# Practice Problems: Fitting a Nanobody to a Sulfatase-Modifying Factor Enzyme-Like Domain

The target is a sulfatase-modifying factor enzyme-like domain-containing protein from a Nitrospinota bacterium.

Target sequence: MKLDAWIRLSAAALILAGGAASAAESKLDRKPVSAAEFWAYRRAGKSPPDTPKPPSAKDPAVNLTWHQANGFCASKHKRLPSVQEWIAACQARTIRFPWWIWEWTSTDAGKRGAGFKTLCGPGPVTCGCTHSYHTTWANQVKGFRCARSRPSVRLGLPPTPPQPQ

Starting nanobody, the first parent, numbered sequentially from 1: QVQLQESGGGLVQPGGSLRLSCAASGSLFGVVSRGWYRQAPGKQREQVATIYPGGYLRYADSVKGRFTISRDNAKNTVYLQMNSLKPEDTAVYYCNALNDNDERPSYDSWGQGTQVTVSS

The predicted pose of the binder on its target:
Amino acid sequence: MKLDAWIRLSAAALILAGGAASAAESKLDRKPVSAAEFWAYRRAGKSPPDTPKPPSAKDPAVNLTWHQANGFCASKHKRLPSVQEWIAACQARTIRFPWWIWEWTSTDAGKRGAGFKTLCGPGPVTCGCTHSYHTTWANQVKGFRCARSRPSVRLGLPPTPPQPQ
Amino acid sequence: QVQLQESGGGLVQPGGSLRLSCAASGSLFGVVSRGWYRQAPGKQREQVATIYPGGYLRYADSVKGRFTISRDNAKNTVYLQMNSLKPEDTAVYYCNALNDNDERPSYDSWGQGTQVTVSS
């Protein structure tokens, strides 16, 4: 299967429109959010007392719900990635994967109904995103990474090129 | 549903070795990790070592280089080889299996625990 035709069409449109492909390539954090980063964020809300201690502070944060992952990213002026963004970054090898975690996305899990989101990975095994999970559930093999929001005009960056309406 | 039974705990001097075993019976369908946790009196239960399908391993920093997790698929058994034991390794050791699928919340299966005591 070739992505070239779709990539070339998207790249051509993006080049003419000022590089949405460049912005997509730079949007995802290179690593999942670490246990140390997440627990520092959660100190105001404290971790549940009976949650097992993670094996290392540098390991990906796990045992967290979609809402906690989303809240963390928002607190950093970021967001959860979409399935499409995660797949593209995985296939381009521009991001790193801890083994055997699935990563929360912002993408609804369609037929599962309200309250389910799609997860991607585990990255070393697949760039696929076929797993789904309820936003209030958590376990020791589900983590996340953030993606940067679009640049704001307040930062003096060029605005996103106009799109046809 | 998987059932787990630990064995191999005991009393050992500092610097000694023990090998823990965790035999599984019942179905391993849906199990996405197997591993070892420990809990010392007055402390949180902590993850010690975990094995995932495909041989990916994670260790707590406090045991890296001293402990080795392994499995014997024919016996459905996971082992923890503990070398260079220290008094701070004293705890009840529990084996664990995490069951995870899309249809319901995940759940852990736990063994009953086996005591490891390292005393000078």

Every structure and every binding outcome below is computed; none has been measured.

## CDR2 and the middle of CDR3

Problem. Y59 sits in the binder's CDR2. Does Y59→F, which removes only a hydroxyl, reduce the binder's affinity for the target?

Solution. No, predicted affinity seems steady, and the parent stays as it was. Y59 lies only at the fringe of the target's P55, and F59 stays there too. The hydroxyl has no target partner in the model, so its loss probably costs little.

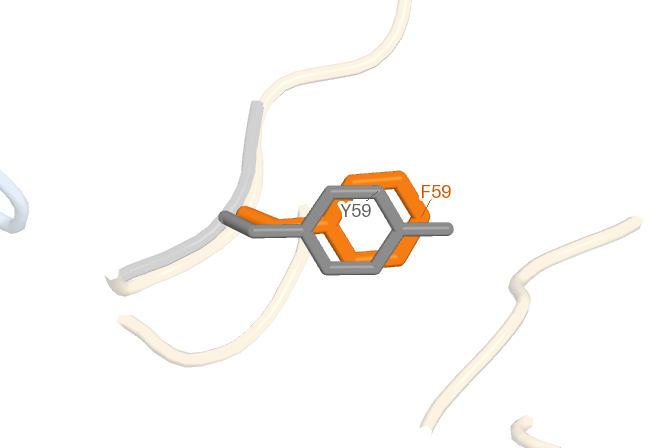
Close-up of Y59→F, with the old side chain in gray and the new one in orange; no target residue (blue in these views) is close enough to be drawn. Dashes in these pictures mark polar contacts in a single prediction; some don't hold up in repeat predictions, and the text doesn't count them.

Problem. My supervisor asked me to check a double variant, so I would be grateful for your help: is the version with R58→N in CDR2 and D102→V in CDR3 a better binder than the parent?

Solution. No, it is predicted to be a far poorer binder, and the parent is kept. In the parent, R58 forms a salt bridge with the target's D59. D102 hydrogen-bonds to H131 and packs against it, while its backbone hydrogen-bonds to R112. The model finds no reliable placement for the variant, so its new contacts can't be read. Both mutations remove a charge that had a partner, which may be the cause, but the blame can't be divided.

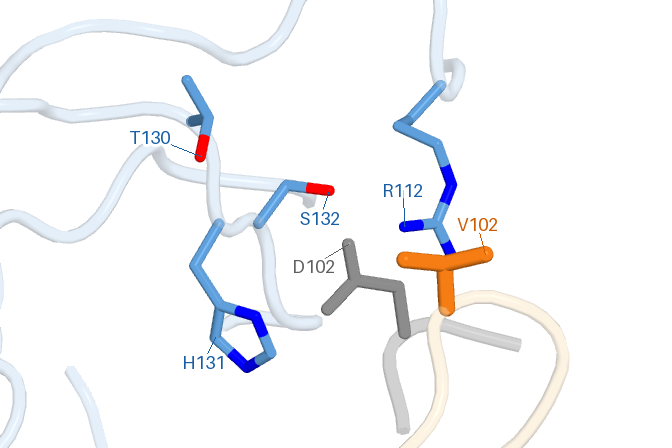
Close-up of D102→V, with the target's R112, T130, H131 and S132.

Problem. D102 and D108 are both acidic residues in CDR3. Is the D102→N, D108→N variant worth synthesizing if my goal is tighter binding?

Solution. Yes, likely worth it: the predicted gain is large, and this variant becomes the new parent. The side chain of N102 hydrogen-bonds to the backbone of the target's T130 and S132, where D102 had bonded to H131. It still packs on H131, and the backbone bond to R112 remains. N108 gains a hydrogen bond to Q140, which D108 only approached. There are losses too, including the Y37 bond to Q140 and the S106 backbone bond to Y133. Neutral amides of nearly the same size seem to suit these polar surroundings better than acids, though the two mutations share the credit.

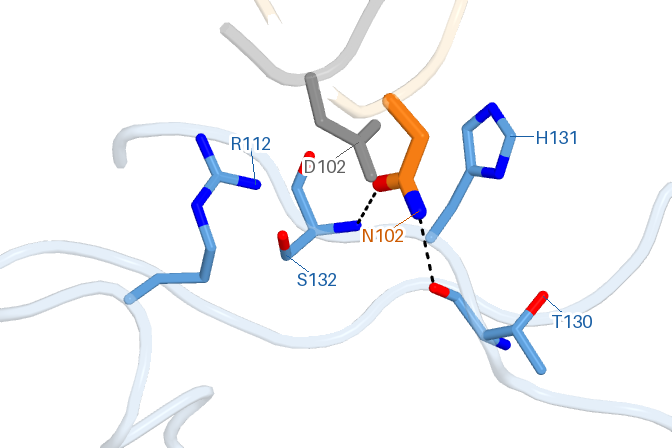
Close-up of D102→N, with the target's R112, T130, H131 and S132.

Problem. P105 is also in CDR3. Does P105→Q improve complementarity at the interface with the target?

Solution. Yes, binding is predicted to improve, and Q105 joins the parent. Both P105 and Q105 pack on the target's W137, so that contact doesn't explain the gain. The visible change is next door, where the backbone of S106 regains its hydrogen bond to Y133. Replacing proline may let the loop settle more favorably, but that is only an inference.

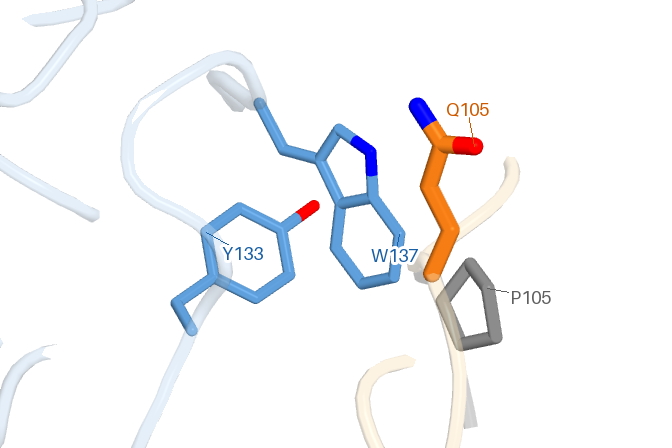
Close-up of P105→Q, with the target's Y133 and W137.

## The W100 surface and the Y133–N139 region

Problem. If we introduced Y52→F in CDR2 together with S106→L in CDR3, should we expect the binder to improve?

Solution. No, expect a steep predicted decline; the parent is unchanged. Y52 packs on the target's W100 and V141. S106 packs on Y133, hydrogen-bonds to Y133 and N139 through its side chain, and bonds to Y133 again through its backbone. The variant has no dependable modelled pose to compare. Leucine can't replace serine's side-chain hydrogen bonds, a plausible part of the problem, but the pair doesn't show which mutation matters more.

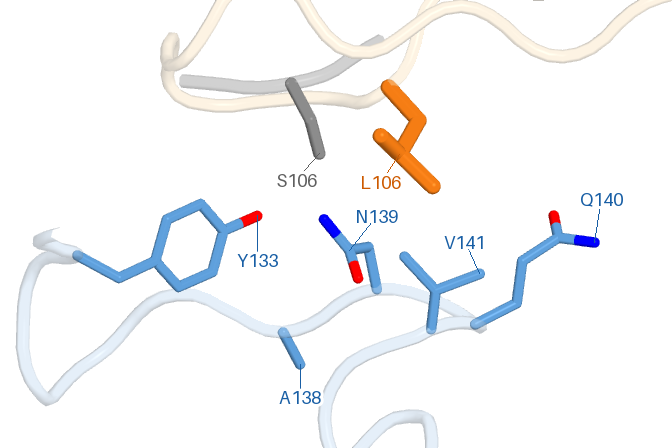
Close-up of S106→L, with the target's Y133, A138, N139, Q140 and V141.

Problem. Y56 is in CDR2 and N108 in CDR3. Does putting a basic residue at each, Y56→K and N108→R, reduce the binder's affinity for the target?

Solution. Yes, predicted affinity seems to fall sharply, and the parent stands. Y56 packs on the target's W100 and P124, and N108 hydrogen-bonds to Q140. Again the model gives no trustworthy placement for the variant. Lysine lacks the aromatic ring that tyrosine lays on this hydrophobic patch, which may contribute, but the effect of N108→R can't be separated from it.

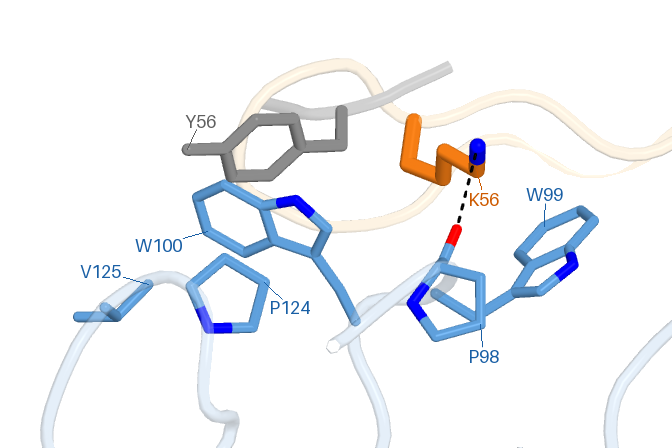
Close-up of Y56→K, with the target's P98, W99, W100, P124 and V125.

Problem. My supervisor has another one for us: with N102→H and S106→R, both in CDR3, is the binder better than the parent?

Solution. No, it is predicted to be much poorer, so neither mutation is kept. H102 still packs on the target's H131 and keeps the backbone bond to R112, but the side-chain hydrogen bonds to T130 and S132 disappear. R106 packs on N139 yet loses every S106 hydrogen bond to Y133 and N139. New packing by V32 on V141 and by R58 on D59 doesn't make up for this. Two larger side chains probably fit poorly where smaller polar ones had been bonding.

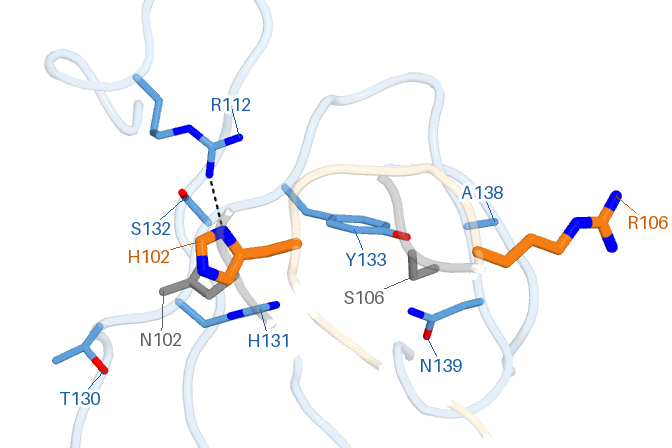
Close-up of N102→H and S106→R, with the target's R112, T130, H131, S132, Y133, A138 and N139.

## CDR2 and its CDR3 neighbors

Problem. R58 and Y59 are adjacent in CDR2. Is the R58→Y, Y59→L variant worth synthesizing if my goal is tighter binding?

Solution. Probably not; predicted binding looks unchanged, and the parent remains. Y58 trades the salt bridge with the target's D59 for a hydrogen bond to the same residue, and still packs on W99. L59 has no lasting contact. Elsewhere, Y56 gains a bond to the backbone of P124, while framework residues R45 and Q47 lose theirs to K53. Tyrosine's polar hydroxyl may partly stand in for arginine's charge.

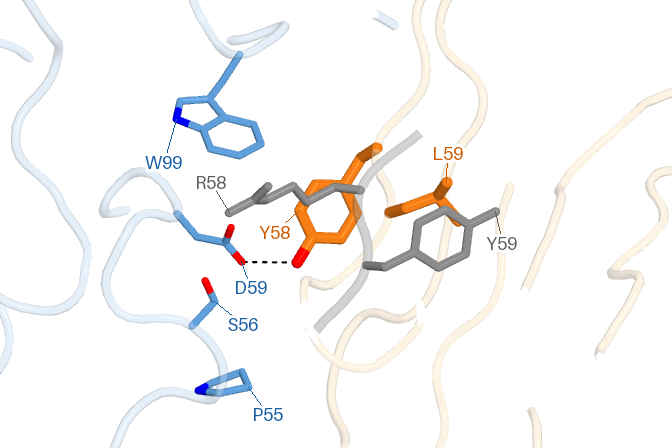
Close-up of R58→Y and Y59→L, with the target's P55, S56, D59 and W99.

Problem. Does combining Y56→L in CDR2 with N108→S in CDR3 improve complementarity at the interface with the target?

Solution. No, binding is predicted to worsen, and the parent is retained. L56 still packs on the target's W100 but loses P124. S108 comes near Q140 without the hydrogen bond N108 made. Serine's shorter side chain may not reach, though the two losses arrive together and can't be weighed separately.

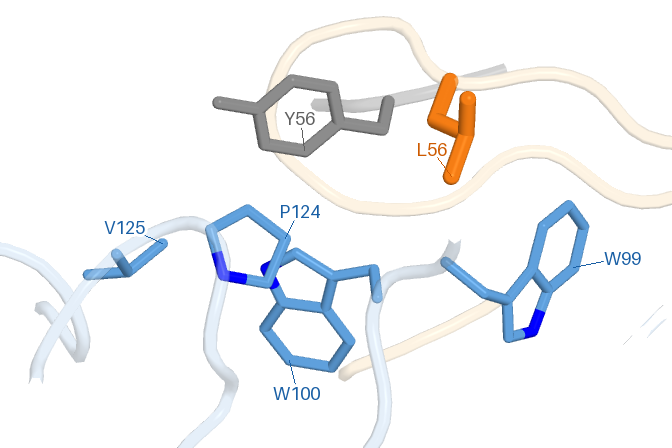
Close-up of Y56→L, with the target's W99, W100, P124 and V125.

Problem. If we introduced S106→F in CDR3, on its own, should we expect the binder to improve?

Solution. No, expect a large predicted decline; S106 stays in the parent. F106 packs on the target's Y133 and N139, but all the hydrogen bonds S106 made to those residues, backbone one included, are gone. A bulky, nonpolar ring seems a poor exchange for a small polar side chain here. With a single mutation, the predicted loss belongs to this position.

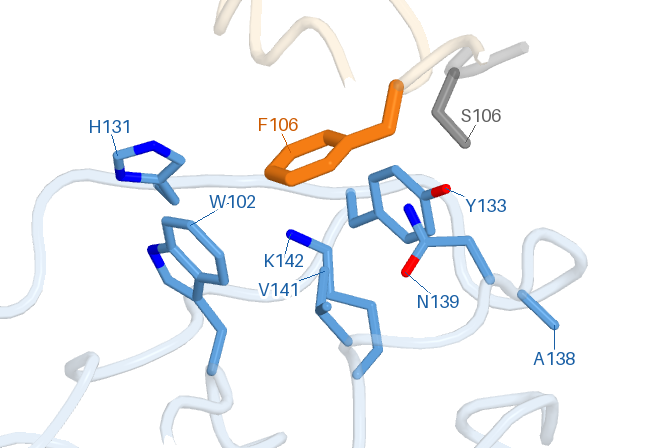
Close-up of S106→F, with the target's W102, H131, Y133, A138, N139, V141 and K142.

Problem. P53 is in CDR2. Does P53→S reduce the binder's affinity for the target?

Solution. No, predicted affinity seems steady, and the parent is not replaced. P53 packs on the target's W102, whereas S53 has no stable contact. Packing by Y37 on P52 and the backbone bonds from R45 and Q47 to K53 also vanish, while R58 gains packing on D59. The contacts alone would suggest a loss, so they don't explain this result.

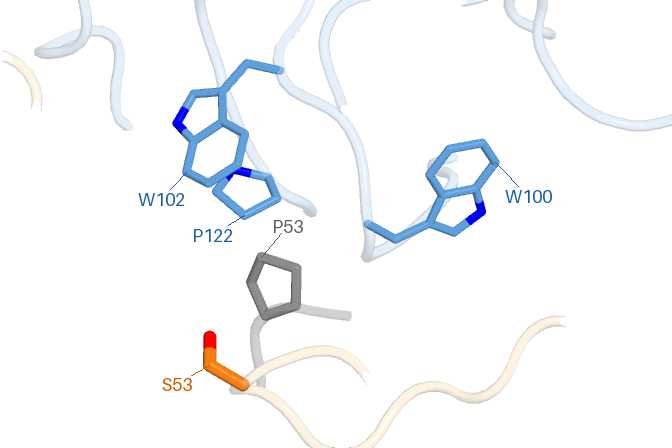
Close-up of P53→S, with the target's W100, W102 and P122.

Problem. Could you help with one more check for my supervisor: does CDR3 carrying both N96→F and S106→G make a better binder than the parent?

Solution. No, it is predicted to be a poorer one, and the parent holds. F96 loses N96's hydrogen bond to the target's Q140. G106 keeps the backbone bond to Y133, but the side-chain bonds to Y133 and N139 go, along with the packing. Both mutations delete polar side chains that had partners, a likely shared cause.

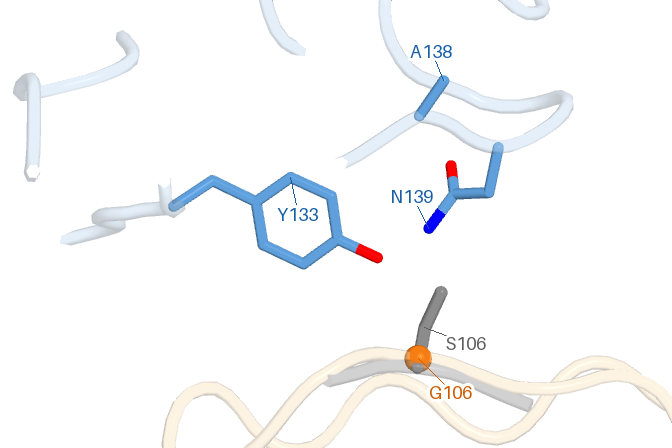
Close-up of S106→G, with the target's Y133, A138 and N139.

Problem. Is the CDR2 variant P53→W, Y56→I worth synthesizing if my goal is tighter binding?

Solution. Probably not; predicted binding looks unchanged, so the parent carries on. W53 finds no steady target contact despite its size. I56 keeps its packing on the target's W100 but gives up P124. Isoleucine is still hydrophobic, which may be enough to hold W100.

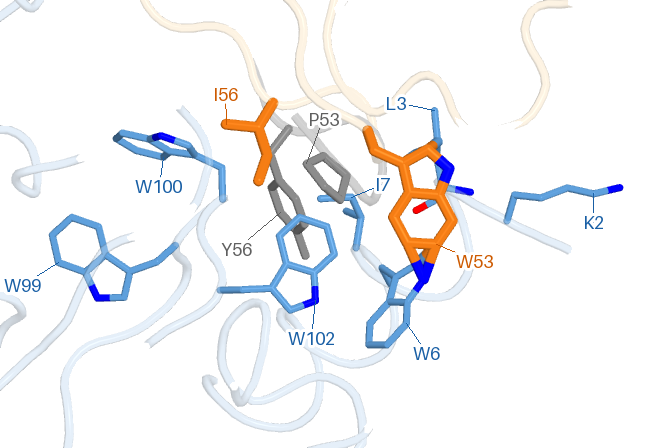
Close-up of Y56→I and P53→W, with the target's K2, L3, W6, I7, W99, W100 and W102.

## CDR3 around H131 and Q140, and the loop edges

Problem. Does the CDR3 pair N102→P and Y107→R improve complementarity at the interface with the target?

Solution. No, binding is predicted to worsen, and both mutations are dropped. P102 keeps only the backbone bond to the target's R112; the side-chain bonds to T130 and S132 and the packing on H131 are lost. Residue 107 has no steady contact before or after. Proline's side chain has no polar group to replace the amide, a likely factor, though Y107→R can't be ruled out.

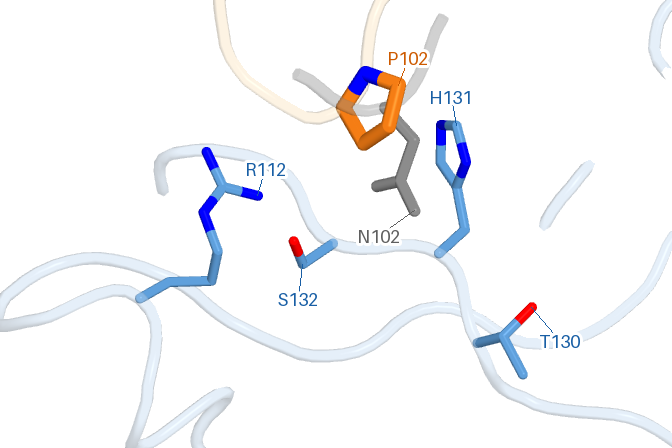
Close-up of N102→P, with the target's R112, T130, H131 and S132.

Problem. If we introduced the smaller polar residue at this position, N102→S, should we expect the binder to improve?

Solution. No, expect a predicted decline; N102 remains. S102 does much of the same work: it packs on the target's H131, bonds to S132 and keeps the backbone bond to R112. What goes missing is the bond to the backbone of T130, plus packing by A60 on P55. Serine is probably too small to serve all of asparagine's partners.

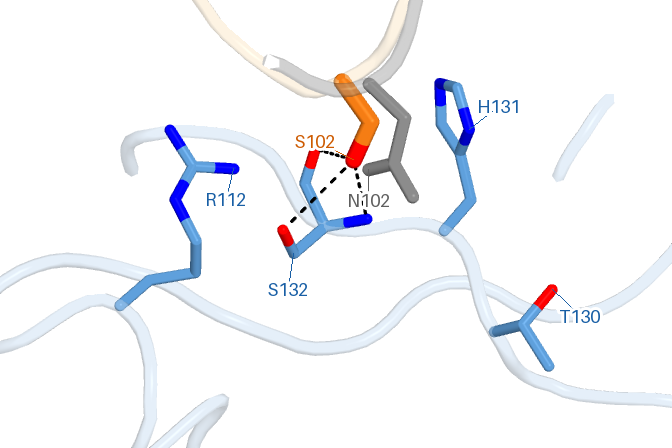
Close-up of N102→S, with the target's R112, T130, H131 and S132.

Problem. Does N108→D, near the end of CDR3, reduce the binder's affinity for the target?

Solution. Yes, predicted affinity seems to decrease, and the parent keeps N108. D108 loses the hydrogen bond to the target's Q140. Y37 picks up a bond to Q140 and S106 packs on N139, but neither compensates. The two side chains are almost the same size, so the added negative charge is the likely reason.

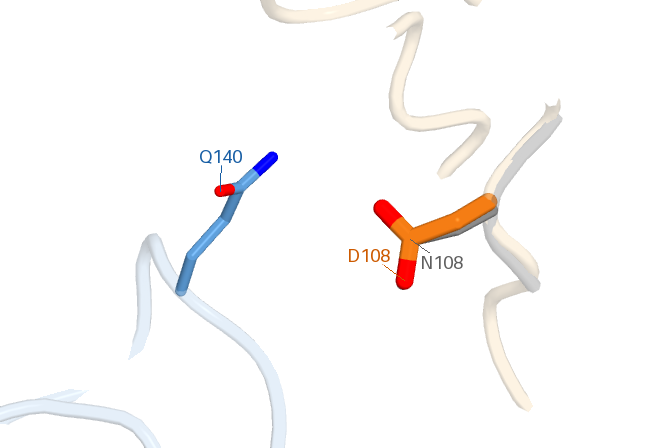
Close-up of N108→D, with the target's Q140.

Problem. My supervisor would also like a verdict on L57→A in CDR2 with R104→T in CDR3: is it a better binder than the parent?

Solution. Yes, it is predicted to be better, and it becomes the new parent. Neither position has a firm contact before or after; residue 104 stays at the margin of the target's R112, Y133 and W137. The whole pose shifts instead: the binder's D61 gains a bond to the backbone of the target's own A57, while Y37, R45 and Q47 lose contacts to P52 and K53. Removing a positive charge near R112 may help, but the contacts don't settle it, and the credit is shared.

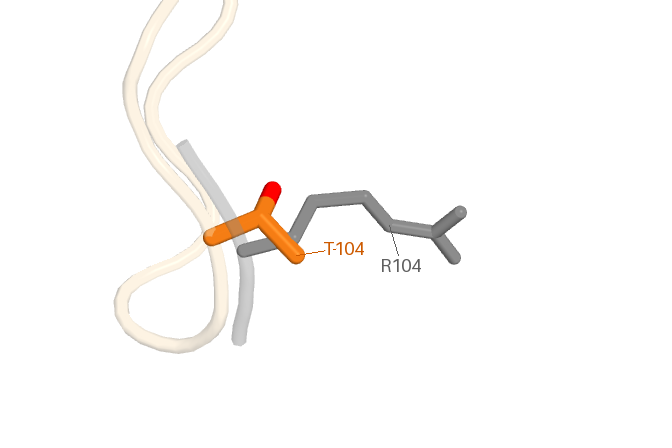
Close-up of R104→T, with the old binder laid onto the new pose; no target residue is close enough to be drawn.

## The finished interface

The last parent is the overall best, predicted to bind far better than the starting nanobody. It carries L57→A, D102→N, R104→T, P105→Q and D108→N.

Final sequence: QVQLQESGGGLVQPGGSLRLSCAASGSLFGVVSRGWYRQAPGKQREQVATIYPGGYARYADSVKGRFTISRDNAKNTVYLQMNSLKPEDTAVYYCNALNDNNETQSYNSWGQGTQVTVSS

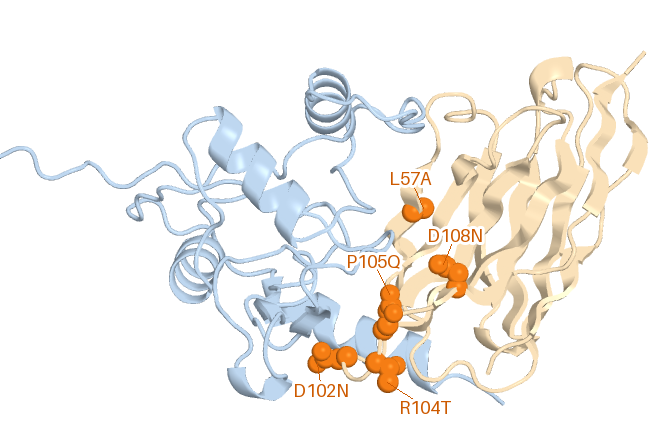
The whole final complex, with the target in pale blue, the binder in pale orange and the side chains that differ from the start as orange spheres.

What does this target want from a binder? The predictions favor a CDR3 of compact, polar, mostly neutral side chains. Position 102 wants asparagine, reaching T130 and S132 beside H131; serine alone falls short, and valine, histidine and proline fare worse in pairs. Position 106 wants serine for Y133 and N139: phenylalanine alone is very costly, and variants with leucine, arginine or glycine also decline. Position 108 wants asparagine for Q140, and aspartate alone is worse. Glutamine is favored over proline at 105, beside W137.

In CDR2, position 56 favors a hydrophobic side chain against W100. Tyrosine also covers P124, yet isoleucine is tolerated alongside P53→W. Position 58 should engage D59, by arginine's charge or perhaps tyrosine's hydroxyl. Positions 53 and 59 look forgiving. L98, on N139, Q140 and V141, and D100, bridged to K142, were never varied, so keeping them is the cautious choice.

Avoid bulk at 106, charge at 108, and any residue at 102 that gives up asparagine's bonds.